# Nanobody edits at a helix and strand surface of an Oscillospiraceae methyltransferase

Target, a methyltransferase from Oscillospiraceae (possibly a single domain): MHEESRDKIFVELFFPAGEKIYEARLPLDLRIHEITLLLSKLMEEIVPGSYKARGPAVLCDRKSGSIFSGVKTPRELGWKNGIQLLLL

Starting binder, a 124-residue nanobody: QVQLVESGGGSVQAGGSLRLSCAASGSISDDYTMAWFRQAPGKGREGVAVIGILILYNDAVKGRFTISQDNAKNTLYLQMNSLKPEDTAMYYCAASKGGSPLELFLNADGVDYWGQGTQVTVSS

Predicted starting complex, target first:
């Protein structure tokens, strides 16, 4: 349980290649494409080869399956603490 | 320069709770990864919890301990619930600038600043 922050948001990140859910603290004002790249690099450390030889990772709403617009920020998208994300 | 000072340690019976605090002096920025480590007698230091982009826990404490950080970013916390005798150790606050959460969690070599430690003793 985490206090609400002016510049950060806490999310649940499902990473199918690792078959695990991670807790992450993400910048509210960073664009989705930047966050996606950051997360894919971190997940590559955990599961080597998960993104190295593929095209760009994709960040989705886990509940709906919808892909987030890469040019938007979590703040603009209205993300709230505990949002469930899927990193493909 | 960063100085880290832990507090909140003590003796508690198994099943009890403690909350550790780590007050930071000097400049701490958003690009620091913060962590708790612990060291039992005769053992090496091991990562307990890390908070950076990822929040990671040692499997031995997952579900029982919670790492958190104040919005002002000068104070790191470790809420320790359902304490076991195996949790007895000296607990250290740690900070690493620019370090990966996973790399920091796995070994102490990436730590830039250490606190002095606070003792946690859990009796059965």
């Amino acid at each position: 349980m985490h206090e609400e922050s002016r510049d950060k948001i806490f999310v649940e990140l499902f990473f199918p290649a690792g078959e695990k859910i991670y807790e992450a603290r993400l910048p509210l004002d960073l664009r989705i494409h930047e966050i996606t790249l950051l997360l894919s690099k971190l997940m590559e450390e955990i599961v080597p080869g998960s993104y190295k030889a593929r095209g760009p990772a994709v960040l989705c709403d886990r509940k709906s399956g919808s892909i987030f617009s890469g040019v938007k920020t979590p703040r603009e998208l209205g993300w709230k603490n505990g949002i469930q994300l899927l990193l493909l | 320069q960063v100085q880290l000072v832990e507090s909140g340690g003590g003796s508690v019976q198994a099943g009890g709770s403690l909350r550790l605090s780590c007050a930071a002096s000097g400049s701490i920025s958003d690009d620091y990864t913060m962590a708790w480590f612990r060291q039992a007698p005769g053992k090496g230091r091991e990562g307990v919890a890390v908070i950076g982009i990822l929040i990671l826990y040692n499997d031995a404490v997952k579900g029982r301990f919670t790492i958190s950080q104040d919005n002002a970013k000068n104070t790191l916390y470790l809420q320790m619930n359902s304490l076991k005798p195996e949790d007895t150790a000296m607990y250290y606050c740690a900070a690493s600038k620019g370090g990966s959460p996973l790399e920091l969690f796995l070994n102490a070599d990436g730590v830039d600043y250490w606190g002095q430690g606070t003792q946690v003793t859990v009796s059965s």

The target's site combines a largely hydrophobic helical surface (Leu38 to Ile46), strand residues including Phe10 and Tyr22 to Arg25, and a loop carrying Asp7. The binder's CDR2 lies along the strand and reaches the helix, CDR3 meets the helix, and CDR1 sits near Asp7. Numbering is sequential along each chain, with no antibody scheme applied.

All structures and binding effects described here come from computation, not measurement. Each design is built on the running best and compared with it.

## CDR2 and CDR3 at the strand and helix

Bearing G52L and L104V, the binder is predicted to bind far less strongly. No reliable pose emerges. In the starting binder, CDR2 Gly52 only grazes the target's Arg25, and CDR3 Leu104 makes no lasting contact. Leucine at 52 may crowd the strand, although the two edits cannot be separated.

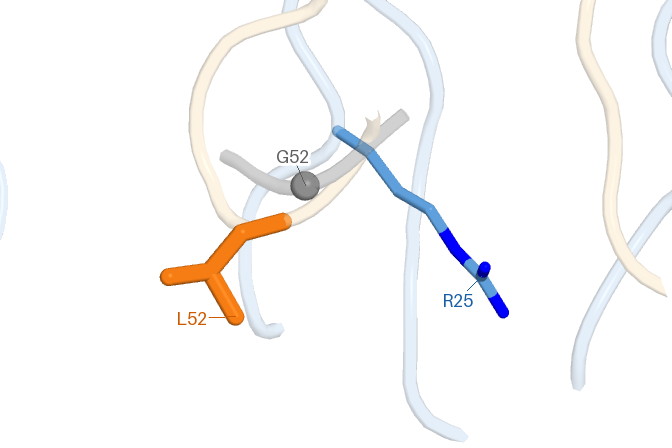
G52L beside target Arg25, with the old side chain gray, the new one orange and target residues blue. Here and below, any dashes link polar atoms that lie close in one sampled model; only those that persist from model to model count as bonds in the text.

With G52A and S100A, the modelled complex seems more loosely bound. Ala52 brushes the target's Arg25 as glycine does. In CDR3, Ser100 hydrogen-bonds to the target's Glu45, whereas Ala100, lacking a hydroxyl, merely rests against it. The lost bond, the added methyl at 52, or both could be responsible.

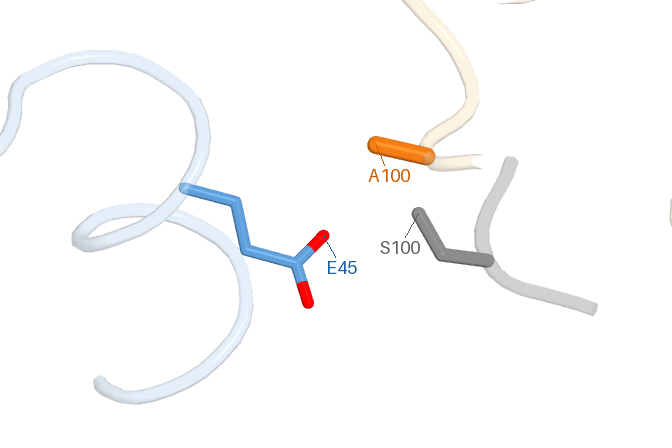
S100A beside target Glu45.

G52R and I53M greatly weaken predicted binding, leaving no dependable pose. The binder's Ile53 ordinarily forms a backbone hydrogen bond with the target's Arg25 and nestles against its Leu38 and Leu42. Methionine is longer and more flexible, while arginine at 52 would bring bulk and like charge toward Arg25.

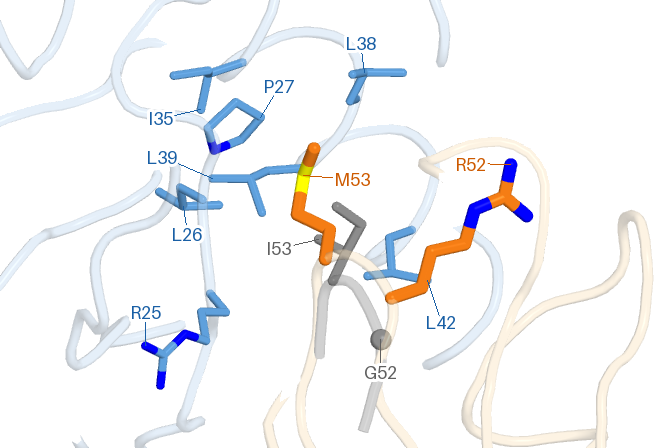
I53M and G52R near target Arg25, Leu38 and Leu42.

Bearing I55S and S100G, the binder is expected to bind much less strongly, and its placement is uncertain. In the running best, CDR2 Ile55 covers the target's Phe10 and Glu23 and pairs with the Glu23 backbone. Serine offers little nonpolar surface for that role, and glycine removes the hydroxyl facing Glu45.

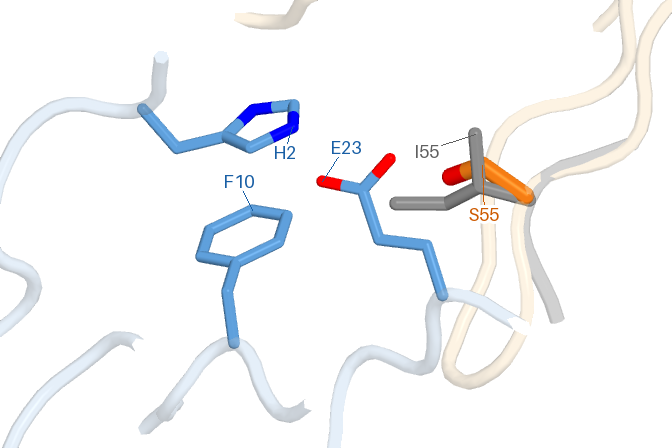
I55S, laid onto the earlier pose, near target His2, Phe10 and Glu23.

With I53R and S100T, the predicted complex seems far more loosely bound and has no settled geometry. Threonine retains a hydroxyl at 100. Arginine is the more drastic change, putting a charge where isoleucine meets the target's Leu38 and Leu42, and is the likelier cause.

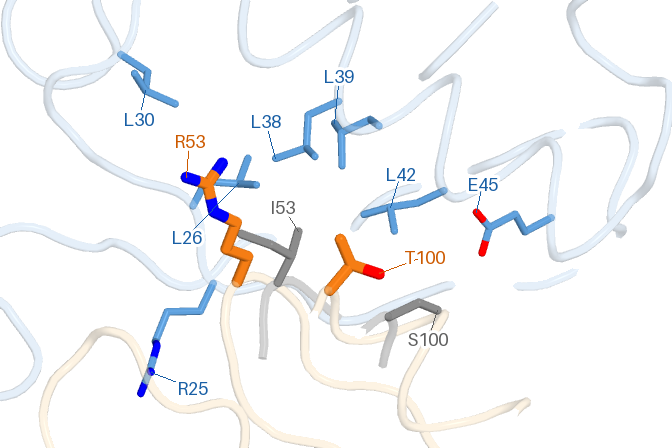
I53R and S100T near target Arg25, Leu38, Leu42 and Glu45.

D30E, I53Q, S100A and L102V together sharply weaken predicted binding, and no trustworthy pose results. Glutamate keeps CDR1's negative charge near the target's Asp7, glutamine makes position 53 polar, and alanine removes the hydroxyl at 100. Valine shortens CDR3 Leu102, which lies against the target's Glu45 and Ile46. The blame cannot be apportioned.

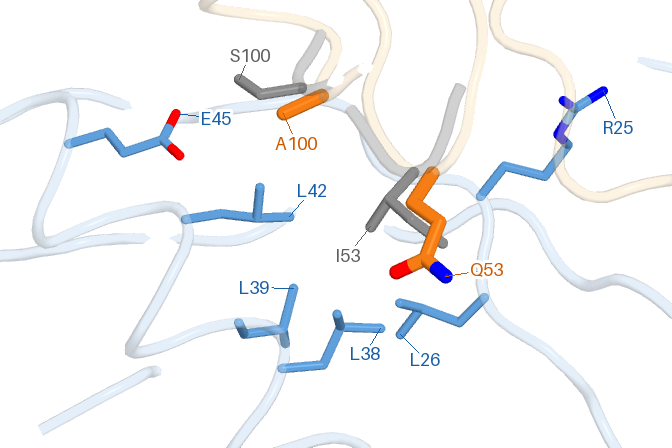
I53Q and S100A, laid onto the earlier pose, near target Leu38, Leu42 and Glu45.

Bearing I53R and S100V, the binder is again predicted to bind far less strongly, without a clear pose. Valine has the shape of threonine but cannot offer a side-chain hydrogen bond to the target's Glu45. Both designs with Arg53 fare badly, consistent with a hydrophobic patch that disfavors charge.

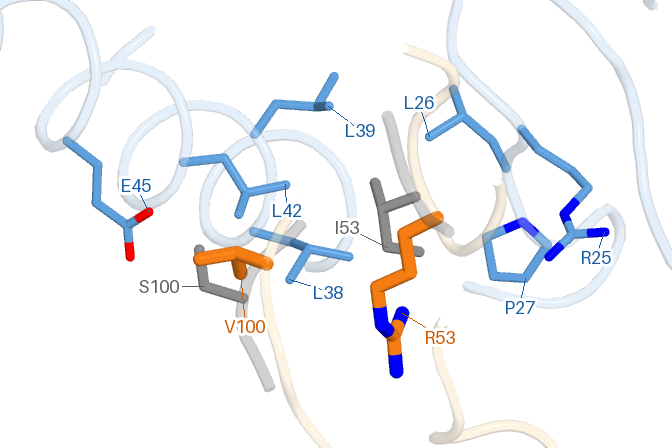
I53R and S100V, laid onto the earlier pose, near target Leu38, Leu42 and Glu45.

With I53V and L54R, the modelled complex seems much more loosely bound, and the binder cannot be placed with confidence. Valine trims position 53 by one carbon. Arginine replaces CDR2 Leu54, which sits against the target's Leu42 and Met43, where burying a charge would probably be costly.

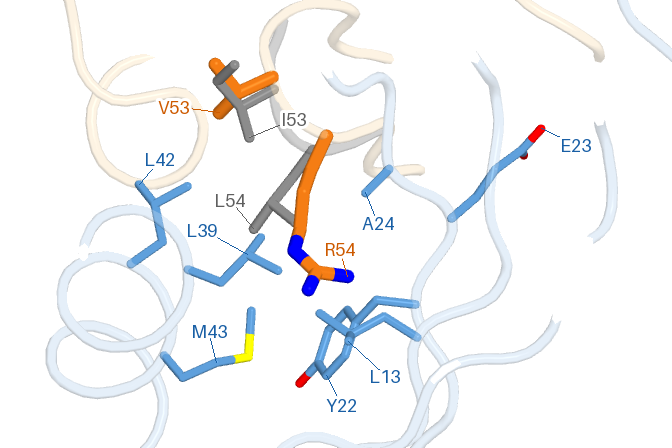
L54R and I53V, laid onto the earlier pose, near target Tyr22, Leu42 and Met43.

## The surroundings of target Arg25, Asp7 and Leu42

G52V and P101K greatly weaken computed binding and yield no reliable pose. The binder's Gly52 and Pro101 only skim the target's Arg25 and Leu42, respectively, so lost contacts explain little. Glycine permits unusual backbone angles and proline restricts them, so either edit may distort its loop.

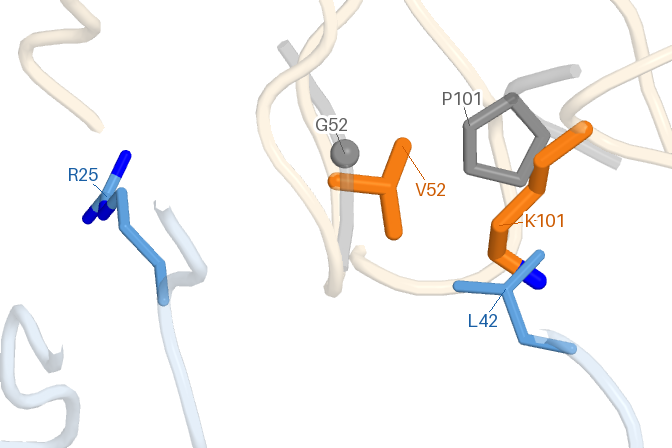
G52V and P101K near target Arg25 and Leu42.

Bearing D30Y and I51A, the binder is predicted to bind far less strongly, with its position unresolved. Tyrosine removes the like charge near the target's Asp7 but adds a bulky ring. Alanine removes most of the side chain that CDR2 Ile51 lays against the target's Arg25. Either could account for the loss.

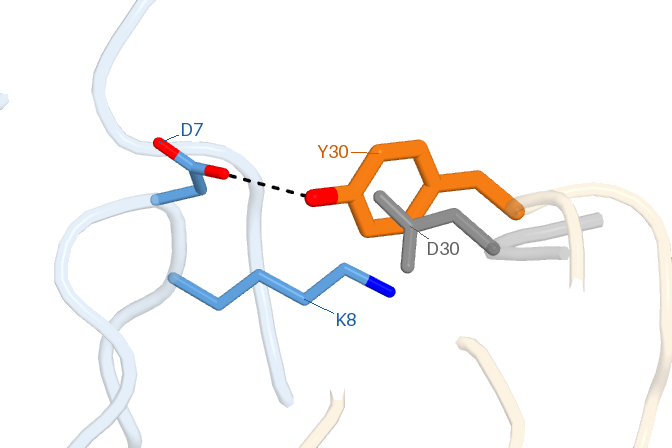
D30Y near target Asp7 and Lys8.

With G52S, L54Q, I55R and S100T, the predicted complex seems far looser and lacks a credible pose. Two hydrophobic CDR2 residues become polar or charged, plausibly spoiling contacts with the target's Leu42, Met43 and Phe10. Position 52 also gains a side chain. The starting binder remains the running best.

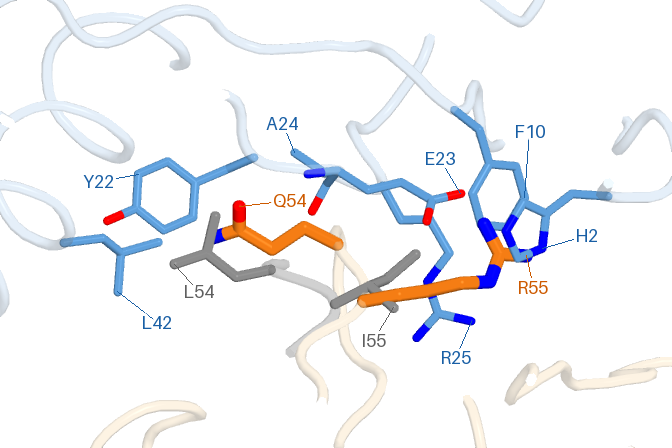
L54Q and I55R, laid onto the earlier pose, near target Phe10, Glu23 and Leu42.

## Helix contacts and the neighboring binder loops

I53V and L102Y strengthen predicted binding. Val53 preserves the backbone bond to the target's Arg25 and the contacts with Leu38 and Leu42. Tyr102 meets the target's Glu45 and Ile46 as leucine does, perhaps covering them better with its broad ring. The binder's Ile55 also gains contact with the target's Ala24.

Neither edit can be credited alone, but the tolerance of Val53 here points to L54R as the earlier liability. Both edits are carried forward in the new running best.

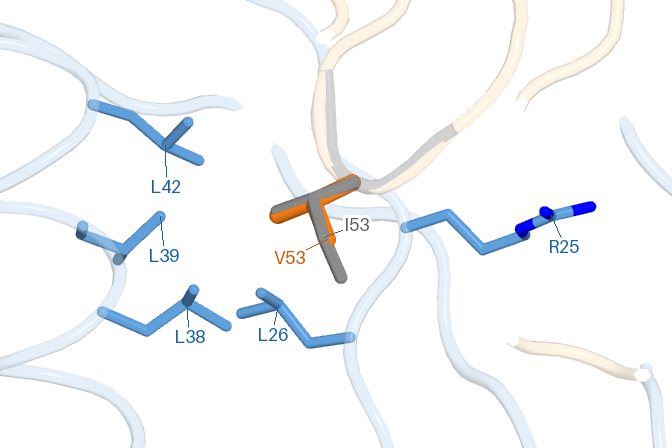
I53V near target Arg25, Leu38 and Leu42.

Bearing D30S and E103S, the binder is expected to bind with about the same strength. In the running best, Asp30 lies near the target's Asp7 and against its Lys8. Ser30 only brushes these and Arg25, so relief from repulsion may be offset by lost contact. Position 103 grazes the target's Glu45 with either side chain. Neither edit is kept.

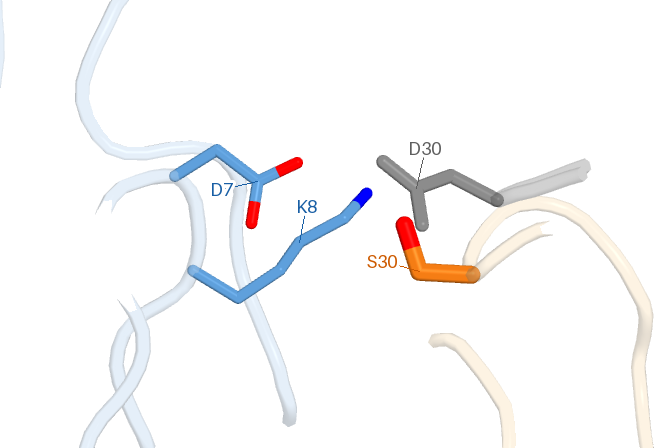
D30S near target Asp7 and Lys8.

With S100T, E103S, L106Q and A108P, the modelled complex seems more tightly bound. Thr100 keeps the hydrogen bond to the target's Glu45 and adds contact with Leu42, presumably through its methyl group. Ser103 still skims Glu45, and positions 106 and 108 make no persistent target contact before or after.

Threonine offers the most direct explanation, though it is not isolated, and its earlier poor showings all involve disruptive-looking CDR2 edits. All four edits enter the running best.

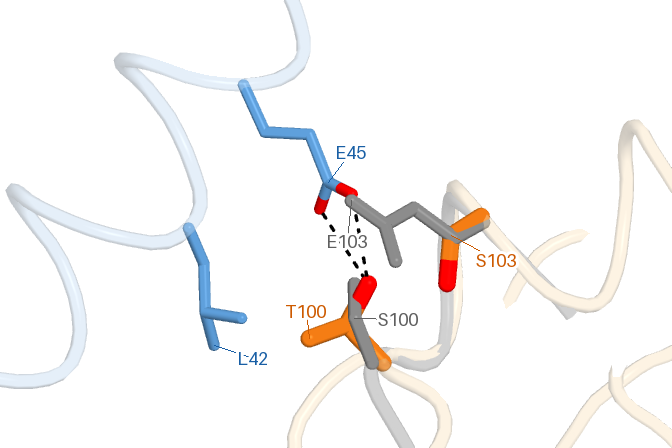
S100T and E103S near target Leu42 and Glu45.

P101V and Y102S greatly weaken predicted binding. Ser102 hardly reaches the target's Glu45 and Ile46, against which the tyrosine rests. Val101 loses proline's faint contact with the target's Leu42, and the binder's Thr100 also stops packing there. This suggests that the segment's hold on the helix depends on the large side chain, the rigid proline, or both.

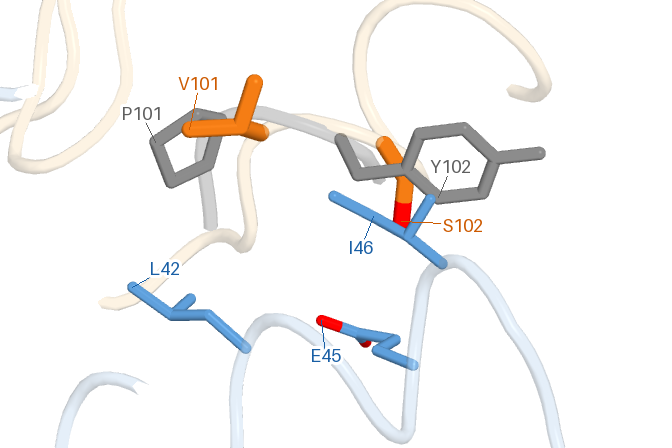
Y102S and P101V near target Leu42, Glu45 and Ile46.

Bearing F105L and G110L, the binder is predicted to bind more strongly. Neither CDR3 position touches the target consistently, before or after, so the contacts do not explain the gain. An effect on loop shape is possible. Both edits are retained.

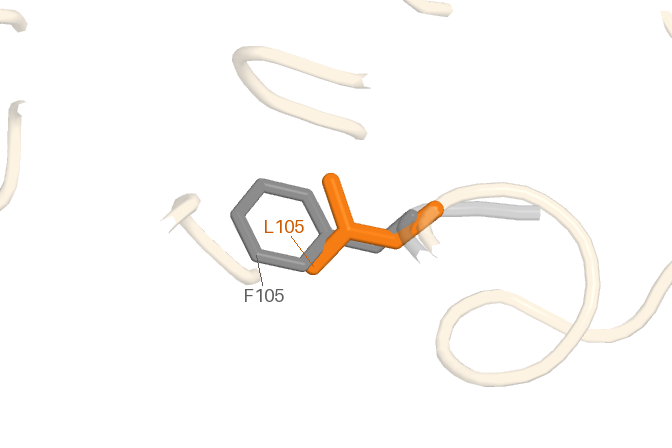
F105L, with no target residue close enough to be drawn.

## The interface as a whole

The overall best design carries I53V, S100T, L102Y, E103S, F105L, L106Q, A108P and G110L. It has a confidently modelled interface and is predicted to bind far more strongly than the starting binder.

Final sequence: QVQLVESGGGSVQAGGSLRLSCAASGSISDDYTMAWFRQAPGKGREGVAVIGVLILYNDAVKGRFTISQDNAKNTLYLQMNSLKPEDTAMYYCAASKGGTPYSLLQNPDLVDYWGQGTQVTVSS

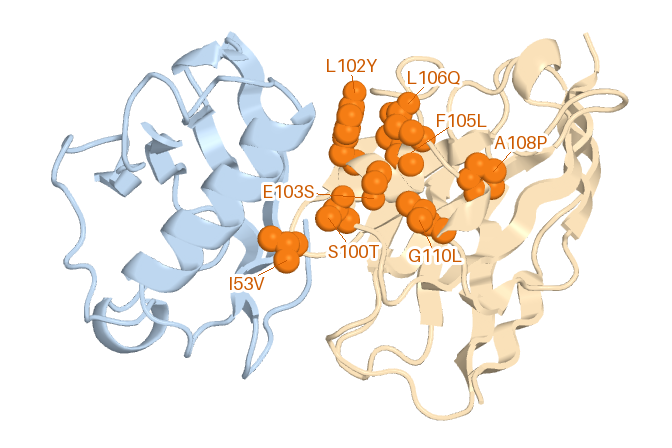
The final complex, with the target pale blue, the binder pale orange and side chains that differ from the start as orange spheres.

The predictions favor a hydrophobic CDR2 whose backbone pairs with the target's Glu23 and Arg25. Binder Ile51 rests on Arg25, a compact branched residue at 53 on Leu38 and Leu42, Leu54 on Leu42 and Met43, Ile55 on Phe10 and Glu23, and Leu56 on Tyr22. Framework Gln69 adds a hydrogen bond to Arg25.

In CDR3, they favor a small hydroxyl-bearing residue at 100, with threonine reaching both Glu45 and Leu42 of the target, followed by proline and a large side chain such as tyrosine over Glu45 and Ile46. Binder Asp30 forms a salt bridge with the target's Lys8 in the final model. Like charges remain between Asp30 and target Asp7, and between framework Lys62 and target Lys20.

The changes to avoid, all inferred from combined edits, are any side chain at 52, polar or charged residues at 53 to 55, loss of the hydroxyl at 100 or the proline at 101, and smaller residues at 51 or 102.